Q: What is the target, and where does the binder sit?

A: It is a bacterial arginine repressor. The site is mostly helical, with nonpolar side chains among many charged ones.

Q: The target sequence is: MKLTKQQRQLLIREIITSKRVASQEELSRILRQSNIDVTQATLSRDLREMRILRSPEDDGFRYVLPEVAEGRKIRRVVHEEIVQILANESIVVVKTLPGRASGVGVFIDHLKNPNILGTVAGNDTVLVVPANVKKIKEVMGELRMLGEAPKEQPMESV

The starting minibinder, 65 residues long, is: MTKEEELEKLEDEVEVAFGRLMEAIDDYNYGKDPDAGENLAKARAAFNKASNAFWALKDFIEENQ

The two are predicted to dock like this:
């Protein structure tokens, strides 16, 4: 089956998203299982053009997409400023480092979550007002991930 | 698969979904794709599903240690 460059790179993107791929040779093998023969030189250029990165693992690396690296960078900055995330049945309270609540509040507003009416930031506290109290678990779930430490930043694959 | 291995897989899924959500937010705010709103809604739904699964298992593990 002959694919255009765009179609091939879209497939590589899907493979890297759904599977742990640790080498160009492994990527080539997976593509061959789909009847797509690609040279190592072509794959190397594809990975470079797609800005694919290597994320450290216990016994090597795995390929990750650039948006994973950007997401980790964003989460690392925000995670370091968040001390605690709490909720009652009606509102979510984000405790921050002193003086950092306004920046965290702006970040939360920029998520464009339709379940969030808005935020109010003090010095070390952000009040997150849900659009509907029945949606507080969904709001809490999204915000809790901001409190988790991200994995180590990946390095360039090429 | 152990519960720790399941949690790691779920974290990987959340990570991909979060990155795609951030990209969809940027496209919504600064892009010109007429489908940006629908794409953002889909990316958020995928992130929420992955996040809910991750937290459900993580909370279960912590409650049973």
């Amino acid at each position: 089956m002959k694919l255009t460059k765009q179609q091939r790179q879209l497939l590589i993107r899907e493979i890297i998203t759904s599977k742990r791929v640790a080498s160009q040779e492994e990527l080539s093998r997976i593509l061959r299982q789909s009847n797509i023969d690609v040279t190592q030189a072509t794959l190397s250029r594809d990975l470079r053009e797609m800005r694919i990165l290597r994320s450290p693992e216990d016994d090597g690396f795995r390929y990750v997409l650039p948006e994973v690296a950007e997401g980790r960078k964003i989460r690392r900055v925000v995670h370091e400023e968040i001390v605690q995330i709490l909720a009652n049945e009606s509102i979510v309270v984000v405790k921050t480092l002193p003086g950092r609540a306004s920046g965290v509040g702006v970040f939360i507003d920029h998520l464009k979550n339709p379940n969030i009416l808005g935020t109010v930031a003090g010095n070390d506290t952000v009040l997150v007002v849900p659009a509907n109290v029945k949606k507080i678990k969904e709001v809490m779930g999204e915000l809790r991930m901001l409190g988790e430490a991200p994995k180590e930043q990946p390095m360039e694959s090429v | 698969m152990t519960k720790e291995e399941e949690l790691e897989k779920l974290e990987d899924e959340v990570e991909v979904a979060f990155g795609r959500l951030m990209e969809a937010i940027d496209d919504y705010n600064y892009g010109k794709d007429p489908d940006a709103g629908e794409n953002l809604a889909k990316a958020r739904a995928a992130f929420n599903k992955a996040s809910n699964a991750f937290w459900a298992l993580k909370d279960f593990i912590e409650e049973n240690q």

How are edits judged?

A: All structures and effects are computed, with none measured experimentally. Each design is built on, and compared with, the best so far, called the baseline. Edits always refer to the binder.

Q: Is the target predicted to be bound less tightly after S51G?

A: No, about equally tightly in the prediction. S51, on helix 2, hydrogen-bonds to the backbone of target G141, whereas glycine only grazes target M145. That bond seems dispensable, but the baseline stays.

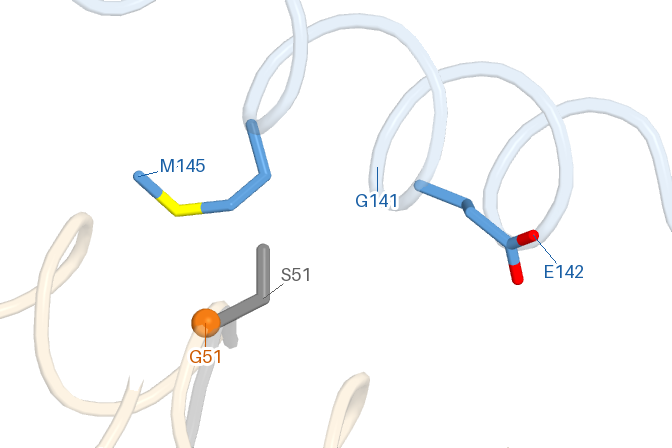
S51G near target G141, E142 and M145, with the old side chain gray, the new orange and target residues blue. The close-ups each come from a single predicted structure, whose polar contacts are dashed; the discussion ignores those that don't recur across predictions.

Q: Suppose someone swaps in D59F. Is that an upgrade?

A: No, a predicted downgrade. Phenylalanine rests against target R144, but this probably cannot replace aspartate's salt bridge to it.

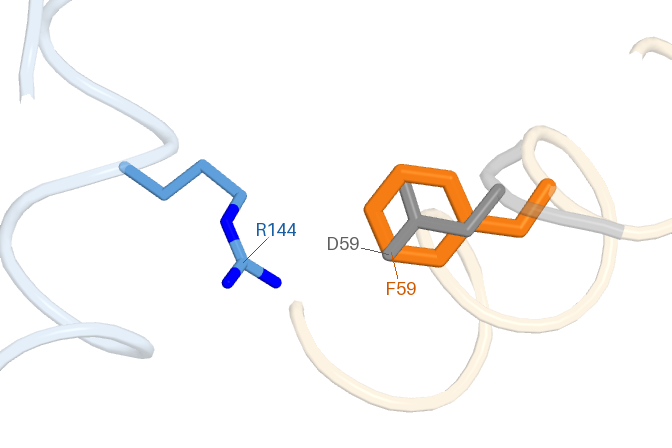
D59F beside target R144.

Q: Is the F18Y design expected to bind less well than the baseline?

A: Yes, weaker binding is predicted. On helix 1, tyrosine keeps phenylalanine's contacts with target G71, R75 and L146 and adds target I74, so the contacts do not explain the decline.

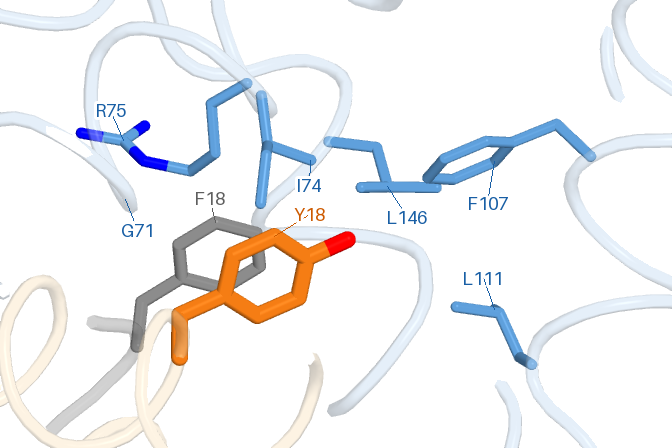
F18Y among target G71, I74, R75 and L146.

Q: Does E15W loosen the modelled hold on the target?

A: Yes, a looser hold is predicted. E15 lies against target V68 and forms a salt bridge with target R72. Tryptophan touches target R72, R75, A149 and P150 but has no charge to pair. Salt bridges to target K151 and E148 also disappear, which may add to the cost.

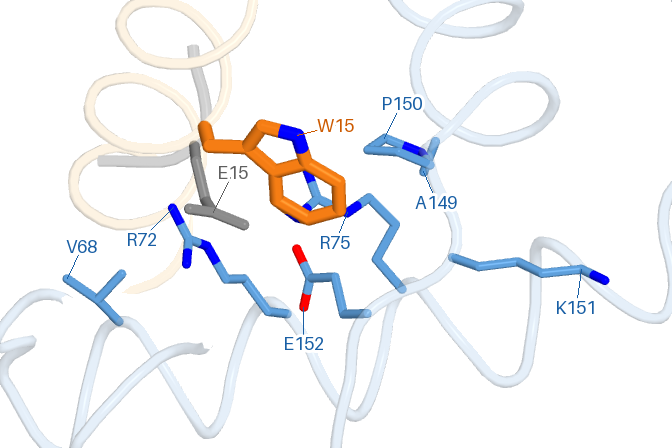
E15W near target V68, R72, R75, A149 and P150.

Q: Would F47I be an upgrade?

A: No, a large predicted downgrade. F47 nestles against target E142 and M145, and with isoleucine the binder cannot be placed reliably. The smaller, branched side chain is presumably a poor fit for the space the flat ring fills.

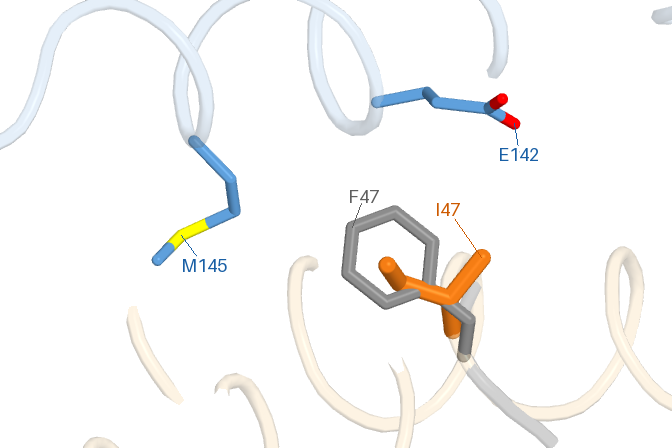
F47I laid onto the earlier pose, beside target E142 and M145.

Q: Is weaker binding expected from E15M?

A: Yes, weaker binding is predicted. Methionine gives up target V68 and R72 and merely brushes target M145, while binder F18, S51 and F54 also lose contacts. Both uncharged replacements suggest that glutamate's charge matters.

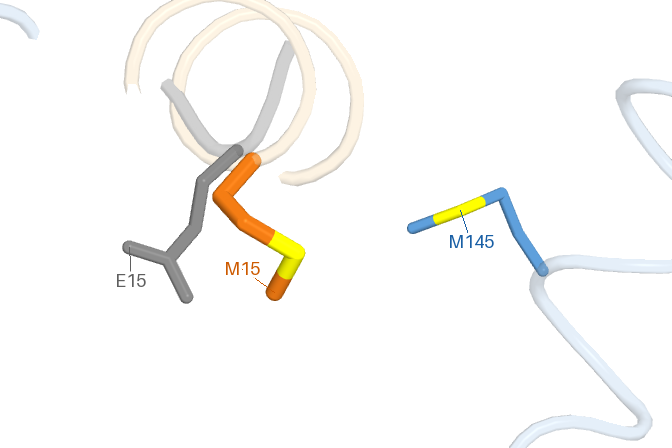
E15M near target M145, with the old binder laid onto the new pose.

Q: Is the target predicted to be bound less tightly after W55Y?

A: No, more tightly, as modelled. Tryptophan leans on target R144, M145 and E148. Tyrosine still leans on R144 and E148, and hydrogen-bonds to E148 and the M145 backbone, which plausibly explains the gain. This design becomes the baseline.

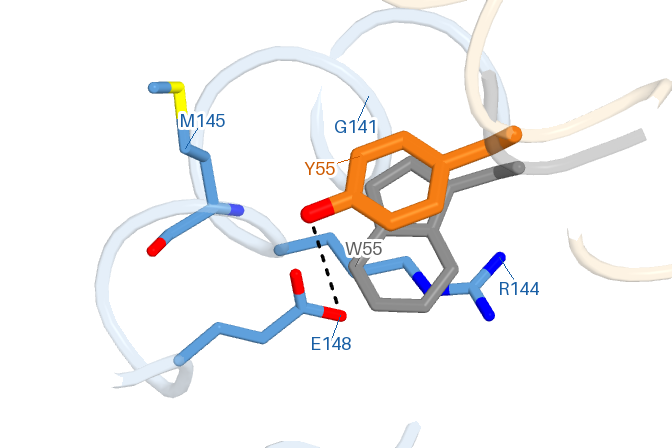
W55Y beside target R144, M145 and E148.

Q: Suppose I25F+Y55E goes in. Is that a step up?

A: No, a large step down in predicted binding. Position 25 trades target L111 for H110, glutamate keeps none of tyrosine's contacts, and the binder shifts. Repulsion from target E148 may contribute, but the edits' effects cannot be separated.

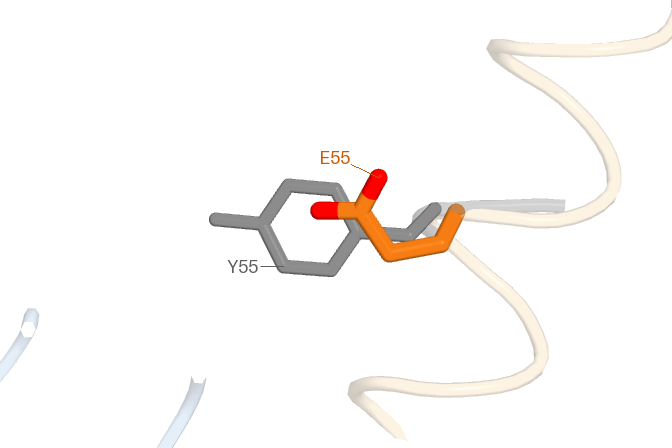
Y55E with the old binder laid onto the new pose and no target residue close enough to draw.

Q: Is poorer binding expected from F47K+D59Y?

A: Yes, far poorer binding is predicted, and no dependable placement emerges. The edits remove both the ring against target E142 and M145 and the charge paired with target R144. Earlier designs suggest that either loss could hurt.

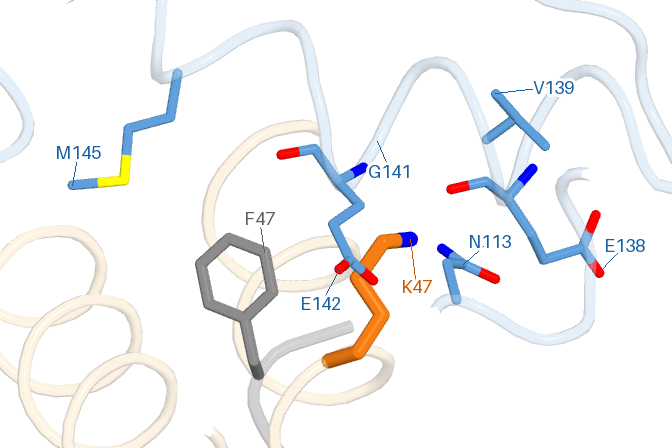
F47K laid onto the earlier pose, near target N113, E142 and M145.

Q: In the prediction, is the target held less tightly with R44F+Y55L?

A: No, about as tightly in the model. F44 keeps arginine's packing against target N113, P114 and E142, but loses its salt bridge to E142 and hydrogen bonds to the target backbone at L111 and K112. L55 touches target R144, M145 and E148 without tyrosine's hydrogen bonds. Nonpolar contact may compensate, or the edits may offset each other. Neither is kept.

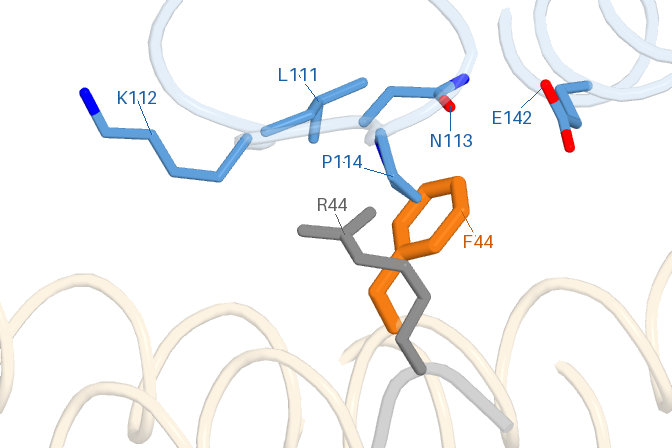
R44F beside target L111, K112, N113, P114 and E142.

Q: Is swapping in Y55K an upgrade?

A: No, a steep computed downgrade. Lysine makes no lasting contact where tyrosine engages target R144, M145 and E148, and binder D59 loses its salt bridge. A positive charge may be unwelcome near target R144, although glutamate's similar loss of contact suggests that missing packing matters too.

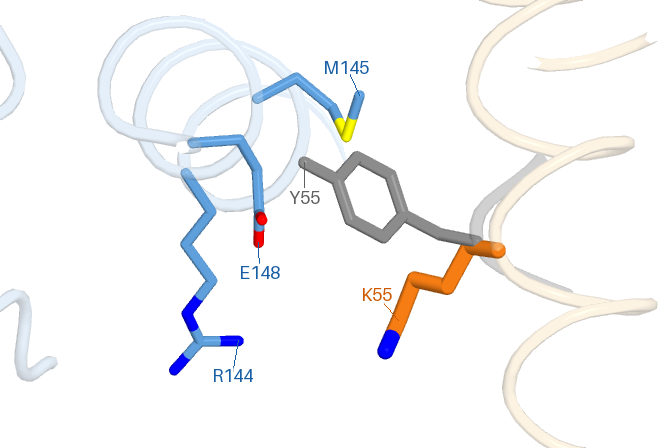
Y55K near target R144, M145 and E148.

Q: Is V14A+K58R expected to bind less well than the baseline?

A: No, better binding is expected. Alanine largely withdraws from valine's contact with target M145. Arginine keeps lysine's salt bridge to target E148 but approaches the like-charged target R144. These contacts do not explain the gain, and neither edit can be credited alone. Both join W55Y in the baseline.

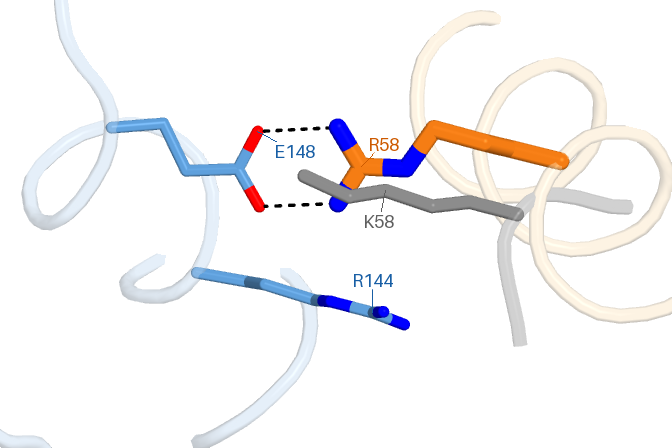
K58R beside target R144 and E148.

Q: Will predicted binding be looser after Y30Q+F47S?

A: Yes, it is predicted to be much looser, with no trustworthy bound arrangement. Y30 has no stable target contact to lose, so removing the ring from target E142 and M145 is the likelier cause, though it is not isolated here.

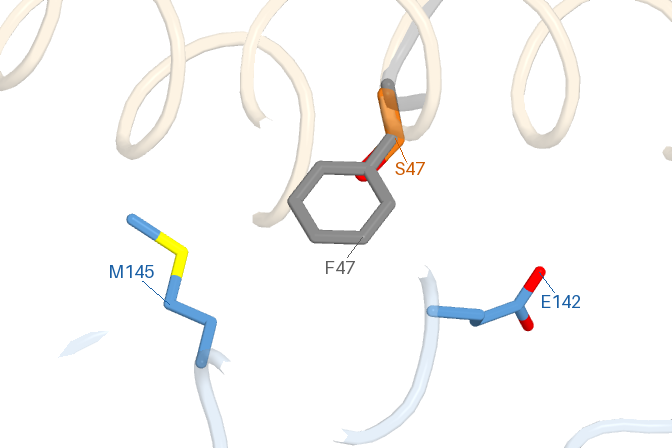
F47S laid onto the earlier pose, beside target E142 and M145.

Q: Suppose someone introduces R20K+L21D. Is that an improvement?

A: No, a major predicted setback that leaves the binder's placement uncertain. In the baseline, R20 forms a salt bridge with target E67, and L21 skims target E142. Aspartate might repel E142 or disturb the binder's own packing, but the lysine could also contribute.

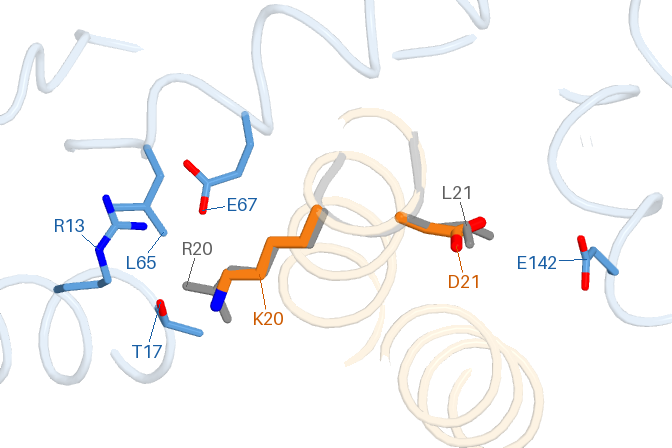
R20K+L21D laid onto the earlier pose, near target R13, T17, E67 and E142.

Q: Is A14F+N52S expected to bind less well than the baseline?

A: Yes, weaker binding is predicted. Phenylalanine presses on target R75 and M145 where alanine hardly reaches, but binder F18 loses target L146, perhaps through crowding. Serine also drops asparagine's faint contact with target G141, so either edit may be responsible.

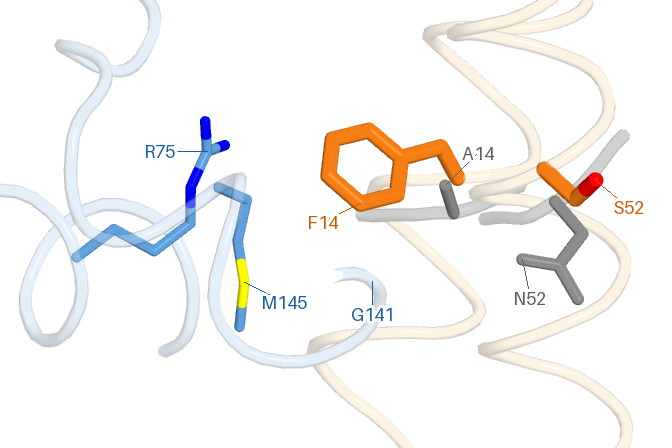
A14F+N52S near target R75, G141 and M145.

Q: Is the target predicted to be bound less tightly after G19A?

A: Yes, less tightly, by prediction. Glycine just grazes target E67 and G71, whereas alanine meets target E70. Contacts rearrange elsewhere, including loss of the salt bridge from binder E15 to target R72, so even a methyl group may nudge helix 1.

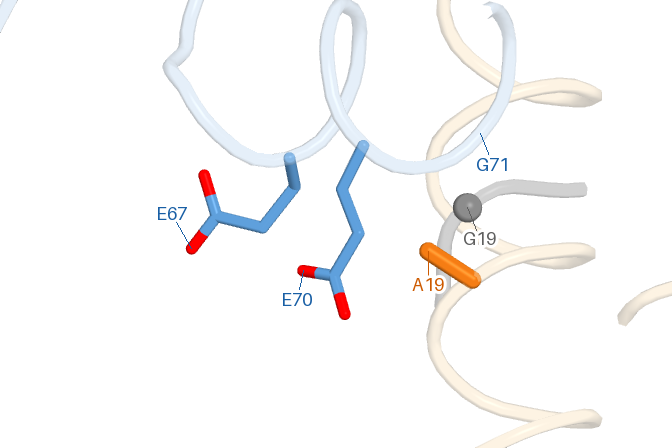
G19A beside target E67, E70 and G71.

Q: Which design comes out best overall?

A: V14A+W55Y+K58R, which has a confidently modelled interface and far better predicted binding than the start. Its sequence is: MTKEEELEKLEDEAEVAFGRLMEAIDDYNYGKDPDAGENLAKARAAFNKASNAFYALRDFIEENQ

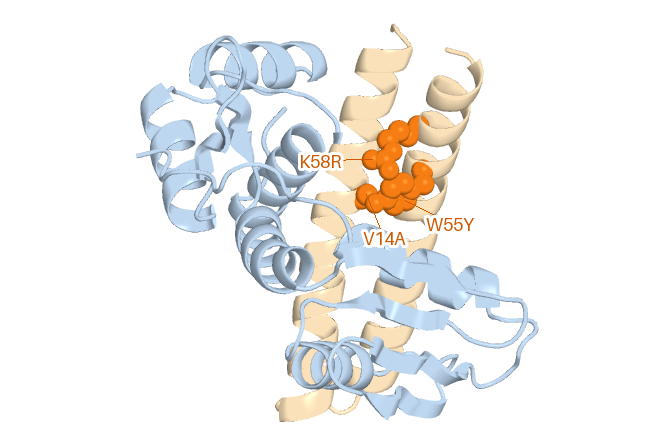
The final complex, with the target pale blue, the binder pale orange and the V14A+W55Y+K58R side chains as orange spheres.

Q: What does this target want from a binder?

A: The predictions favor aromatic packing flanked by salt bridges. On helix 2, that means phenylalanine at 47 against target E142 and M145, a hydrogen-bonding tyrosine at 55 by target E148, and aspartate at 59 facing target R144. On helix 1, they favor glutamate at 15 near target R72 and R75, phenylalanine over tyrosine at 18, and glycine over alanine at 19. Alanine at 14 and arginine at 58 are favored as a pair, while S51G and R44F+Y55L are tolerated.

They argue against removing the ring at 47, placing a charge at 55, or trading the acids at 15 and 59 for nonpolar side chains.